# Tuning an antibody against a copper chaperone

The target was a copper chaperone from Bacteroidota, possibly a single domain of it: MKKLIGLMALILFPFLGSAKADMDTLVFKVSGNCEMCKERIEDALDVKGVKTADWNQKTKMITVVYDKSKITEDKIHELITKAGYETSKKAADQDAYKELPGCCQYDQTQHKPKKSEAKP

The starting binder was an antibody Fv: VH: QVQLQQSGAELVKPGASVKLSCKASGYTEDNSWIQWVKQRPGQGLEWIGEINLISGNTNYNQKFKGKATLTVDTSSSTAYMQLSSLTSEDSAVYYCANLNYPMQYWGQGTTLTVSS VL: DVVMTQTPLSLPVSLGDQASISCRSSQSLRFANGRSYIHWYLQKPGQSPKLLIYKTSERFSGVPDRFSGSGSGTDFTLKISRVEAEDLGVYFCSQIYKVPITFGGGTKLEIK

A model of the two together, with the target as the first chain:
């Protein structure tokens, strides 16, 4: 549903609104390790009101573009933490965290060596 | 490309222990978990647990605690699974695998036969 | 633990037939955003399992488009639109949504 509103006074489009004027962007840290974490974190935010979510594995930062009229910042954090991932504002749901596969249990990967290149 | 080379077939007596190996190469830091999976003849698959090749950290299926012990030799990138107090129920093909979603790599399997 | 129940146990077909395999979980596999994490594997005789479908409906690289997956919540389906000889073997579903990882009991796709 795209479109146009107040600017389009003659509204020839039956389904355009002003929802785009209510968009905002959040950037914050989310604990996570790997590509699977990226998938799970971003899937947790595949909900009404979130336009995009892009978690960066290297920086641990997520960028969320969302519609403020449909979803709140607090709900965005809640969705991530209920998936087992700690954010800068909110601790992870520990029952969810404990059920993640090992590659997603970011507290168990402390002291990872830098030798990630191919092994003989 | 991750490659997983498993040790050869084993024939052992009830009550003994056996140690199976899985040598890994081509993995990266973010796909360094090795899972162990049991498959009895003509049956489905059971996840035993997993070990991280770098840290040595483990997660076990509760069903296999006390039966299976997972270790790693980080210098040789080799994961081990010791199975103790063997019975005929332990006769199976055992796979090591790297099941990091969406990448999937399996070893060739090791056949364990427990027989009097 | 999440129990995965597969039907049928055996699925005899003629080449060119459509095949349909069902997998049901003992609890909802619906993630917070409504998605489900079900994978489908094919194990050919004497071989290790190979991934076909991940996240219910996503085809793994190199998998022919005659394979499709669908479902949500607790009920999932793998379909093969036209069975070829290379498709014969044992199919199983699995969930990685929660540990321990669990698998369906398998469906043997075989020639009538």
């Amino acid at each position: 549903m795209k479109k146009l509103i107040g600017l389009m006074a003659l509204i020839l489009f039956p389904f355009l609104g002003s929802a785009k004027a209510d968009m905002d962007t959040l950037v914050f840290k989310v604990s996570g390790n790997c590509e699977m974490c990226k998938e799970r974190i971003e899937d947790a935010l595949d909900v009404k009101g979130v336009k995009t979510a892009d978690w960066n594995q290297k920086t641990k930062m997520i960028t969320v573009v969302y519609d403020k009229s449909k979803i709140t910042e607090d709900k965005i954090h809640e969705l991530i933490t209920k998936a087992g991932y700690e954010t800068s504002k909110k601790a992870a749901d520990q029952d969810a965290y404990k059920e993640l596969p090992g590659c997603c249990q970011y507290d168990q990967t402390q002291h990872k060596p830098k030798k990630s290149e191919a092994k003989p | 490309q991750v490659q997983l080379q498993q040790s050869g077939a084993e024939l052992v007596k009830p009550g003994a222990s056996v140690k199976l190996s899985c040598k890994a190469s081509g993995y990266t830091e973010d796909n360094s978990w090795i899972q162990w999976v049991k498959q009895r003849p003509g049956q489905g698959l059971e996840w035993i647990g997993e070990i991280n090749l770098i840290s040595g950290n483990t997660n076990y299926n509760q069903k296999f605690k006390g039966k299976a012990t997972l270790t790693v030799d980080t210098s040789s990138s080799t994961a081990y699974m010791q199975l103790s107090s063997l019975t005929s129920e332990d006769s199976a093909v055992y796979y090591c695998a790297n099941l990091n979603y969406p990448m999937q790599y399996w070893g060739q399997g090791t056949t364990l036969t427990v027989s009097s | 633990d999440v129990v995965m129940t597969q039907t049928p146990l055996s699925l005899p077909v003629s080449l060119g037939d459509q095949a349909s395999i069902s997998c049901r979980s003992s609890q909802s596999l619906r993630f917070a955003n409504g998605r489900s994490y079900i994978h489908w594997y094919l194990q050919k005789p004497g071989q290790s399992p190979k991934l076909l479908i991940y996240k219910t409906s996503e085809r793994f690289s190199g998998v022919p488009d005659r394979f499709s997956g669908s479902g949500s919540g607790t009920d999932f389906t793998l379909k093969i639109s036209r069975v070829e000889a290379e498709d014969l073997g044992v199919y199983f579903c699995s969930q990685i949504y929660k540990v321990p990882i669990t698998f369906g009991g398998g469906t043997k796709l075989e020639i009538k």

HC and LC mark the binder's heavy and light chains, each numbered sequentially rather than by an antibody scheme. All structures and changes in binding described here were computed, and none was measured.

The site had helical and loop portions. HC Tyr101 and the LC loops met a helical stretch carrying target Met36, Glu39, Arg40 and Asp43. LC CDR3 also reached target Glu99, while HC CDR1 and CDR2 engaged the loop containing target Gly102, Cys103 and Gln108.

## 1. HC p.Tyr27Phe/LC p.Phe31Trp

With HC p.Tyr27Phe/LC p.Phe31Trp, predicted binding came out about equal to that of the starting design, which remained the current lead. HC Tyr27 had only grazed target Ala118 and Lys119, and phenylalanine found no stable contact. LC Trp31 rested on target Arg40 as phenylalanine had, suggesting that the larger ring added little. Elsewhere, HC Asp30 gained a hydrogen bond to target Gln57.

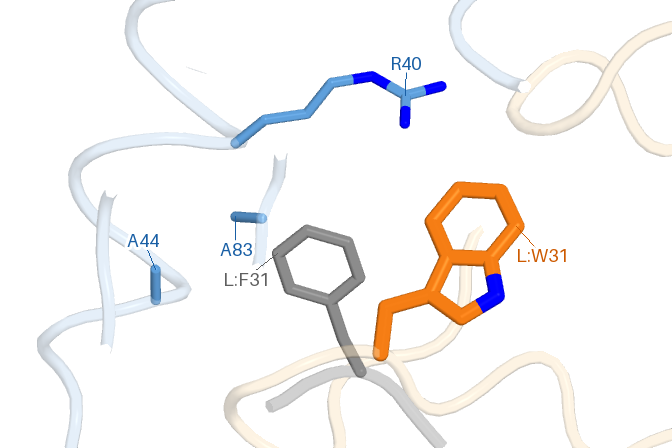
LC p.Phe31Trp is shown with the old side chain in gray, the new one in orange, and target Arg40, Ala44 and Ala83 in blue. In every panel, a dashed line is a polar contact in that particular model; the text counts only contacts that most of the models share.

## 2. HC p.Asn57Lys

Once HC p.Asn57Lys was introduced, binding was expected to stay roughly level with the current lead, and the mutant was set aside. In CDR2, asparagine had hydrogen-bonded to the backbone of target Gln108, whereas the longer lysine merely brushed target Tyr97 and Gln105. The lost bond apparently contributed little.

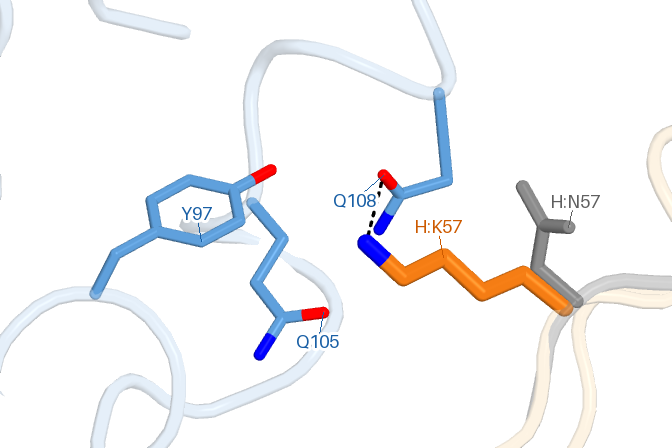
HC p.Asn57Lys appears near target Tyr97, Gln105 and Gln108, with the old binder overlaid on the new pose.

## 3. HC p.Gly26Arg/HC p.Tyr101Pro

Given HC p.Gly26Arg/HC p.Tyr101Pro, the mutant was expected to roughly equal the current lead, and it was not kept. HC position 26 had no lasting contact in either form. Proline in CDR3 gave up tyrosine's packing against target Met36 and its hydrogen bond to target Glu39. The pose shifted, however, bringing LC Ala32 against target Asp43 and LC Tyr97 against target Arg40, which may have compensated.

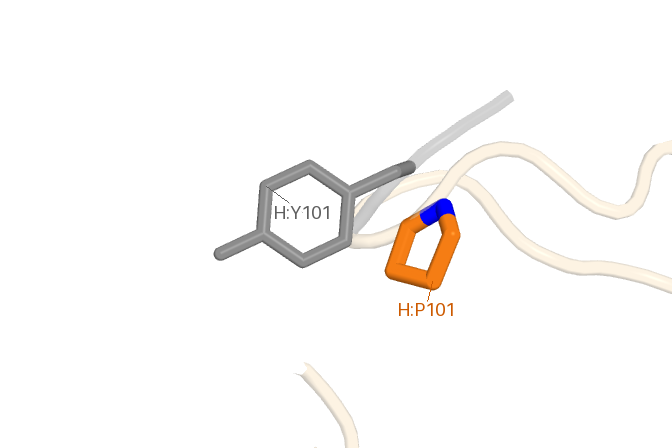
HC p.Tyr101Pro is shown with the old binder laid over the new pose and no target residue near enough to draw.

## 4. LC p.Tyr97Leu

Applied to this binder, LC p.Tyr97Leu was predicted to benefit binding, and the mutant became the current lead. This CDR3 residue bonded to target Arg40 through its backbone, so the hydrogen bond survived the replacement. LC Tyr37 gained packing against target Arg40, while LC Ile96 lost its packing against target Met36. The smaller leucine may have let its neighbors settle more favorably.

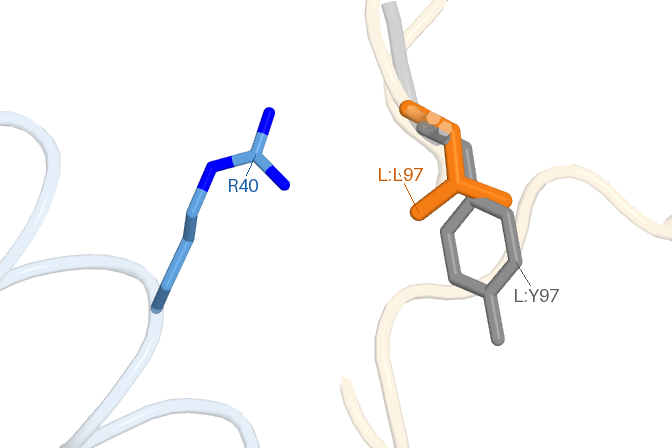
LC p.Tyr97Leu is shown beside target Arg40.

## 5. LC p.Val99Ile

For LC p.Val99Ile, the model indicated improved binding, and this replacement joined LC Leu97 in the current lead. Isoleucine preserved valine's packing and backbone-to-backbone hydrogen bond with target Glu99, and it also reached target Leu100 and Pro101. Its extra carbon plausibly filled space against these nonpolar residues. In addition, HC Asn59 gained a hydrogen bond to target Gln105, and LC Arg35 settled against target Glu39 and bonded to its backbone.

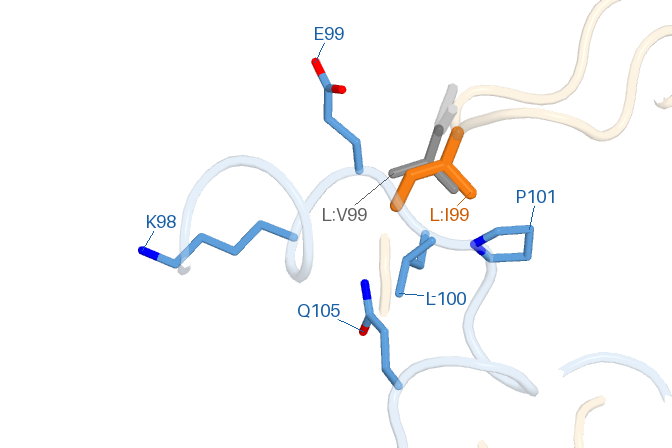
LC p.Val99Ile is shown with target Glu99, Leu100 and Pro101.

## 6. LC p.Arg35Lys/LC p.Ile96Thr

The computed effect of LC p.Arg35Lys/LC p.Ile96Thr, judged against the current lead, was a reduction in binding, so the pair was dropped. In CDR1, arginine had packed and hydrogen-bonded with target Glu39 and Asp43, forming a salt bridge with the latter. Lysine kept the charge but lacked the broad guanidinium group, and it scarcely reached target Asp43. LC Thr96 retained the backbone bond to target Arg40, while HC Tyr101 lost packing against target Glu39. Arginine's removal seemed the likelier cause, but it was not isolated.

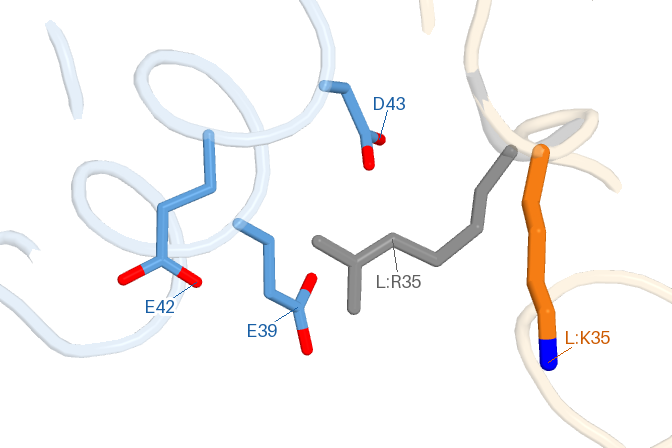
LC p.Arg35Lys is shown with target Glu39, Glu42 and Asp43.

## 7. LC p.Phe31Leu

With LC p.Phe31Leu, modelled binding came out weaker, and the current lead stood. In that lead, the CDR1 phenylalanine lay against target Arg40, Asp43, Ala83 and Leu100, of which leucine retained only Asp43. LC Arg35 also lost its hold on target Glu39, although LC Ala32 reached target Asp46. With the rest of the loop unchanged, leucine seemed unable to cover the same surface.

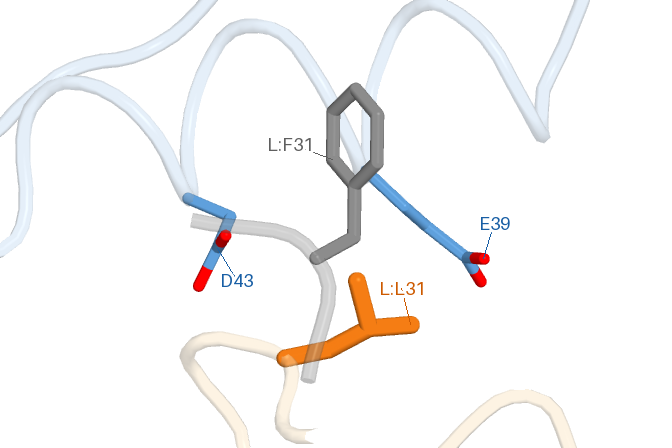
LC p.Phe31Leu appears with target Glu39 and Asp43, the old binder superimposed on the new pose.

## 8. LC p.Gly34Ser

Once LC p.Gly34Ser was made, binding was expected to stay about level, leaving the current lead in place. Glycine had skimmed target Asp43 and Asp46, whereas serine, with its hydroxyl, hydrogen-bonded to both. The backbones of LC Ala32 and Asn33 also bonded to target Asp43. However, LC Arg35 lost its salt bridge there and its bond to target Glu39, so gains and losses may have cancelled.

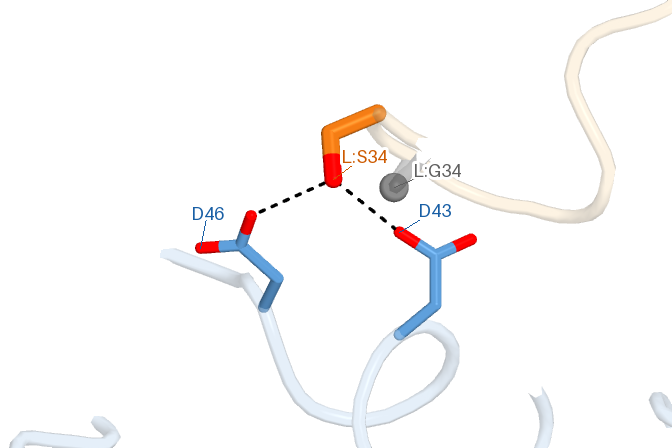
LC p.Gly34Ser is shown with target Asp43 and Asp46.

## 9. LC p.Asn33Gln

Given LC p.Asn33Gln, the mutant was expected to fall short of the current lead, and it was discarded. Asparagine had lightly touched target Asp43, Asp46 and Val47. The longer glutamine packed against these and target Ala44, adding hydrogen bonds. Across the interface, though, HC Asn59 lost its bond to target Gln108 and HC Tyr101 its bond to target Glu39. A closer local fit may have compromised the seating of the HC.

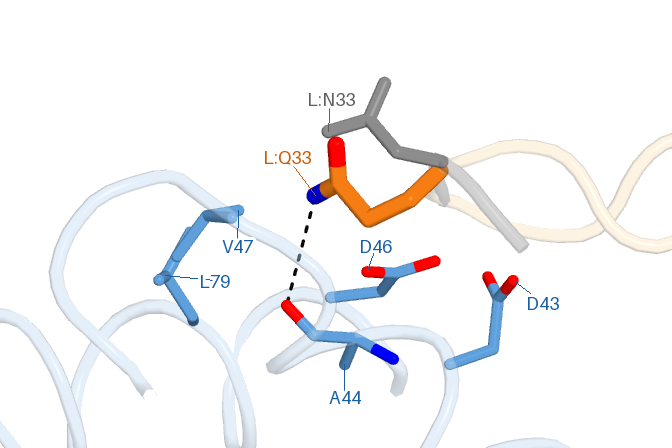
LC p.Asn33Gln is shown among target Asp43, Ala44, Asp46 and Val47.

## 10. HC p.Ile54Thr/HC p.Ser55Met

Applied to the current lead, HC p.Ile54Thr/HC p.Ser55Met was predicted to be detrimental and was not retained. In CDR2, threonine lost isoleucine's faint contacts with target Thr109 and His111. Serine had bonded to the backbone of target Gln108 and rested on target Gln110, while methionine, lacking a hydroxyl, leaned on target Lys112 instead. HC Trp33 also lost packing against target Gln108. A looser grip on this loop was a plausible cause, though neither replacement was tested alone.

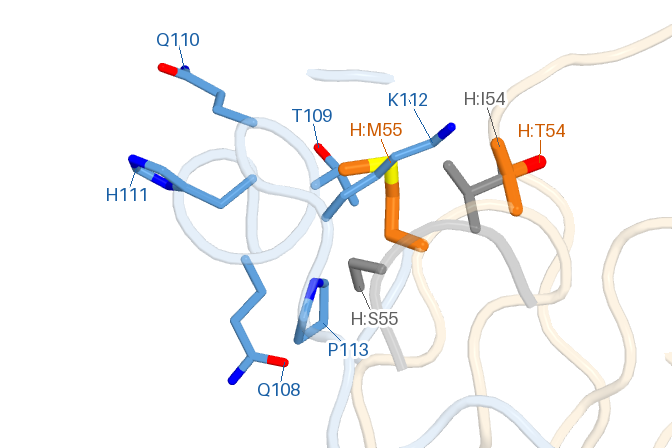
HC p.Ile54Thr/HC p.Ser55Met is shown along target residues Gln108 to Pro113.

## 11. LC p.Val99Ile revisited as LC p.Ile99Trp

For LC p.Ile99Trp, the model indicated severely impaired binding, and isoleucine stayed. It had fitted against target Glu99, Leu100 and Pro101, but the tryptophan mutant could not be placed reliably, leaving no contacts to compare. The indole was probably too bulky for a space that accepted valine and isoleucine.

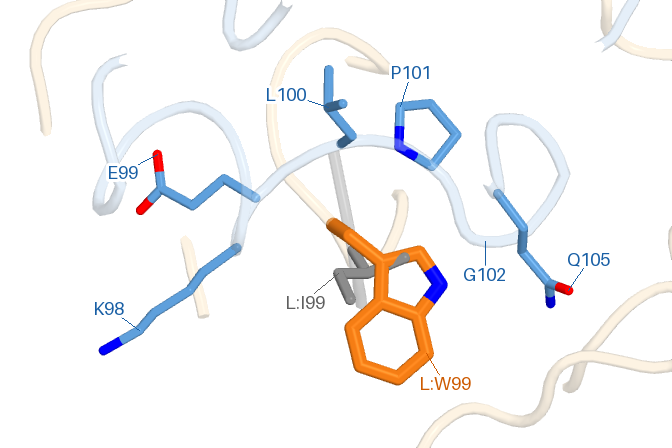
LC p.Ile99Trp is shown with target Glu99, Leu100, Pro101 and Gly102.

## 12. LC p.Phe31Lys

The predicted effect of LC p.Phe31Lys was reduced binding relative to the current lead, which was kept. Lysine formed no persistent contact where phenylalanine had spanned target Arg40, Asp43, Ala83 and Leu100. HC Tyr101 and LC Arg35 also lost contacts with target Glu39. A positive charge was presumably ill suited to a partly nonpolar patch beside target Arg40.

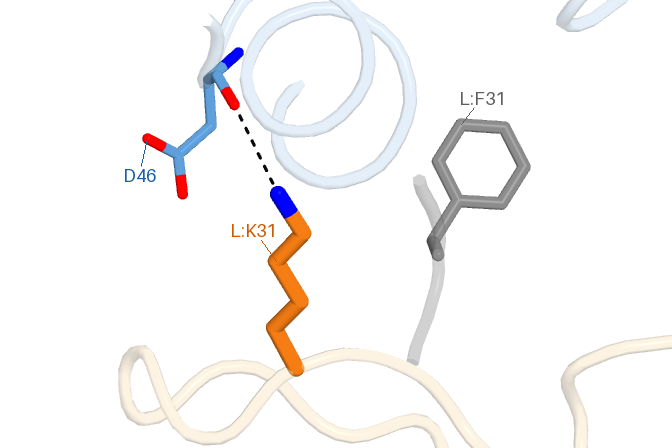
LC p.Phe31Lys appears near target Asp46, with the old binder overlaid on the new pose.

## 13. LC p.Leu29Val/LC p.Arg35Lys

With LC p.Leu29Val/LC p.Arg35Lys, computed binding came out weaker than for the current lead, and neither replacement was adopted. LC position 29 had no stable target contact before or after. Lysine maintained none of arginine's interactions with target Glu39 and Asp43, and LC Phe31 slipped off target Leu100. Lysine again looked like a poor substitute, although valine could also have altered the loop's shape.

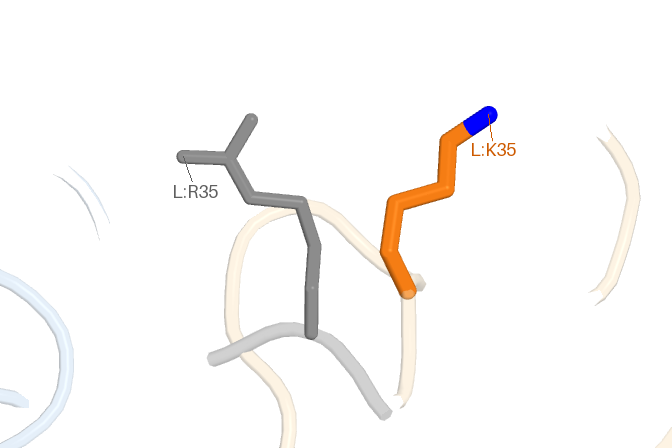
LC p.Arg35Lys is shown with the old binder laid over the new pose and no target residue within drawing range.

## 14. HC p.Gly56Asp/LC p.Phe31Ser

Once HC p.Gly56Asp/LC p.Phe31Ser was introduced, binding was expected to decrease, so the current lead was unchanged. HC Asp56 lost only glycine's glancing contact with target Lys119. LC Ser31 exchanged the ring's broad packing for a hydrogen bond to target Asp43, and LC Arg35 disengaged from target Glu39. The lost packing may have outweighed the new bond, but the HC replacement could have contributed too.

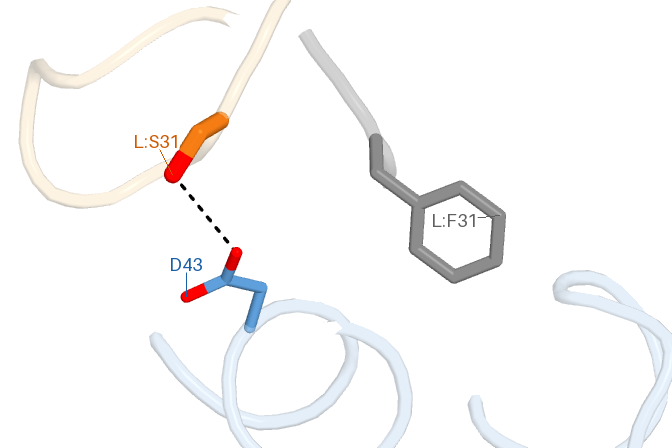
LC p.Phe31Ser appears beside target Asp43, the old binder superimposed on the new pose.

## 15. LC p.Phe31Leu/LC p.Gly34Ser

Given LC p.Phe31Leu/LC p.Gly34Ser, the mutant was expected to surpass the current lead, and both replacements were kept. Leucine held target Arg40 and Asp43, giving up phenylalanine's reach to target Ala83 and Leu100. Serine packed against target Asp43, which glycine had only brushed. LC Asn33 gained hydrogen bonds to the backbone of target Asp46 and HC Asn100 met target Met36, although LC Arg35 released target Glu39.

Separately, leucine had been predicted to be harmful and serine about neutral. Together, they seemingly allowed CDR1 to adopt a different fit, a gain that neither single mutant had suggested.

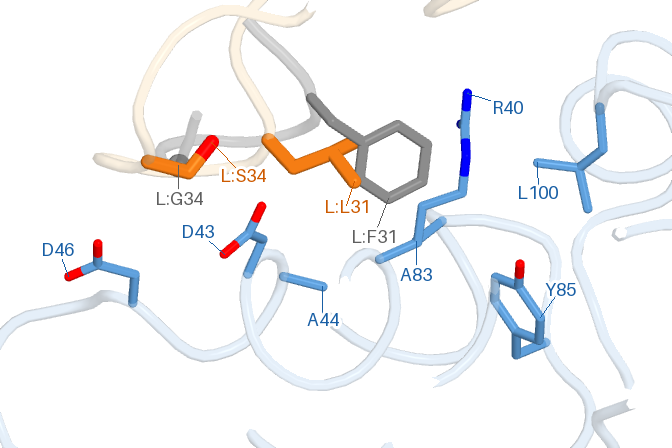
LC p.Phe31Leu/LC p.Gly34Ser is shown with target Arg40, Asp43, Ala44 and Asp46.

## The resulting design

The best design carried LC p.Phe31Leu/LC p.Gly34Ser/LC p.Tyr97Leu/LC p.Val99Ile. It was predicted to bind far better than the starting antibody, and its interface was modelled with confidence.

Its sequence was: VH: QVQLQQSGAELVKPGASVKLSCKASGYTEDNSWIQWVKQRPGQGLEWIGEINLISGNTNYNQKFKGKATLTVDTSSSTAYMQLSSLTSEDSAVYYCANLNYPMQYWGQGTTLTVSS VL: DVVMTQTPLSLPVSLGDQASISCRSSQSLRLANSRSYIHWYLQKPGQSPKLLIYKTSERFSGVPDRFSGSGSGTDFTLKISRVEAEDLGVYFCSQILKIPITFGGGTKLEIK

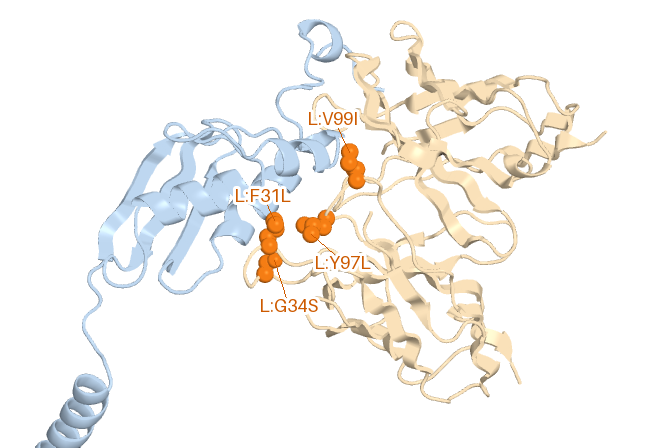
The final complex is shown with the target in pale blue, the binder in pale orange and the replaced side chains as orange spheres.

## What the predictions favored

In LC CDR3, the predictions favored medium-sized aliphatic side chains: leucine at 97, whose backbone bonded to target Arg40, and isoleucine at 99, against target Glu99, Leu100 and Pro101. LC position 31 called for a hydrophobic residue, either an aromatic ring or, better, leucine paired with LC Ser34. LC Asn33 then engaged the backbone of target Asp46.

The target's acidic residues were met by positive charges, with LC Lys55 bridging to target Glu39 and Asp43, and LC Lys98 to target Glu99. Aromatic HC Trp33 and polar HC Glu50 and Asn59 held the target loop from Gly102 to Gln108. These positions were never varied, so their value was inferred from contacts alone.

The predictions argued against great bulk at LC 99, lysine or unpartnered leucine at LC 31, and glutamine at LC 33. Less certainly, since they were tested only in pairs, they disfavored serine at LC 31, lysine at LC 35, and threonine and methionine at HC 54 and 55. Overall, they favored snug, moderately sized side chains that added contact while leaving both chains seated on the target.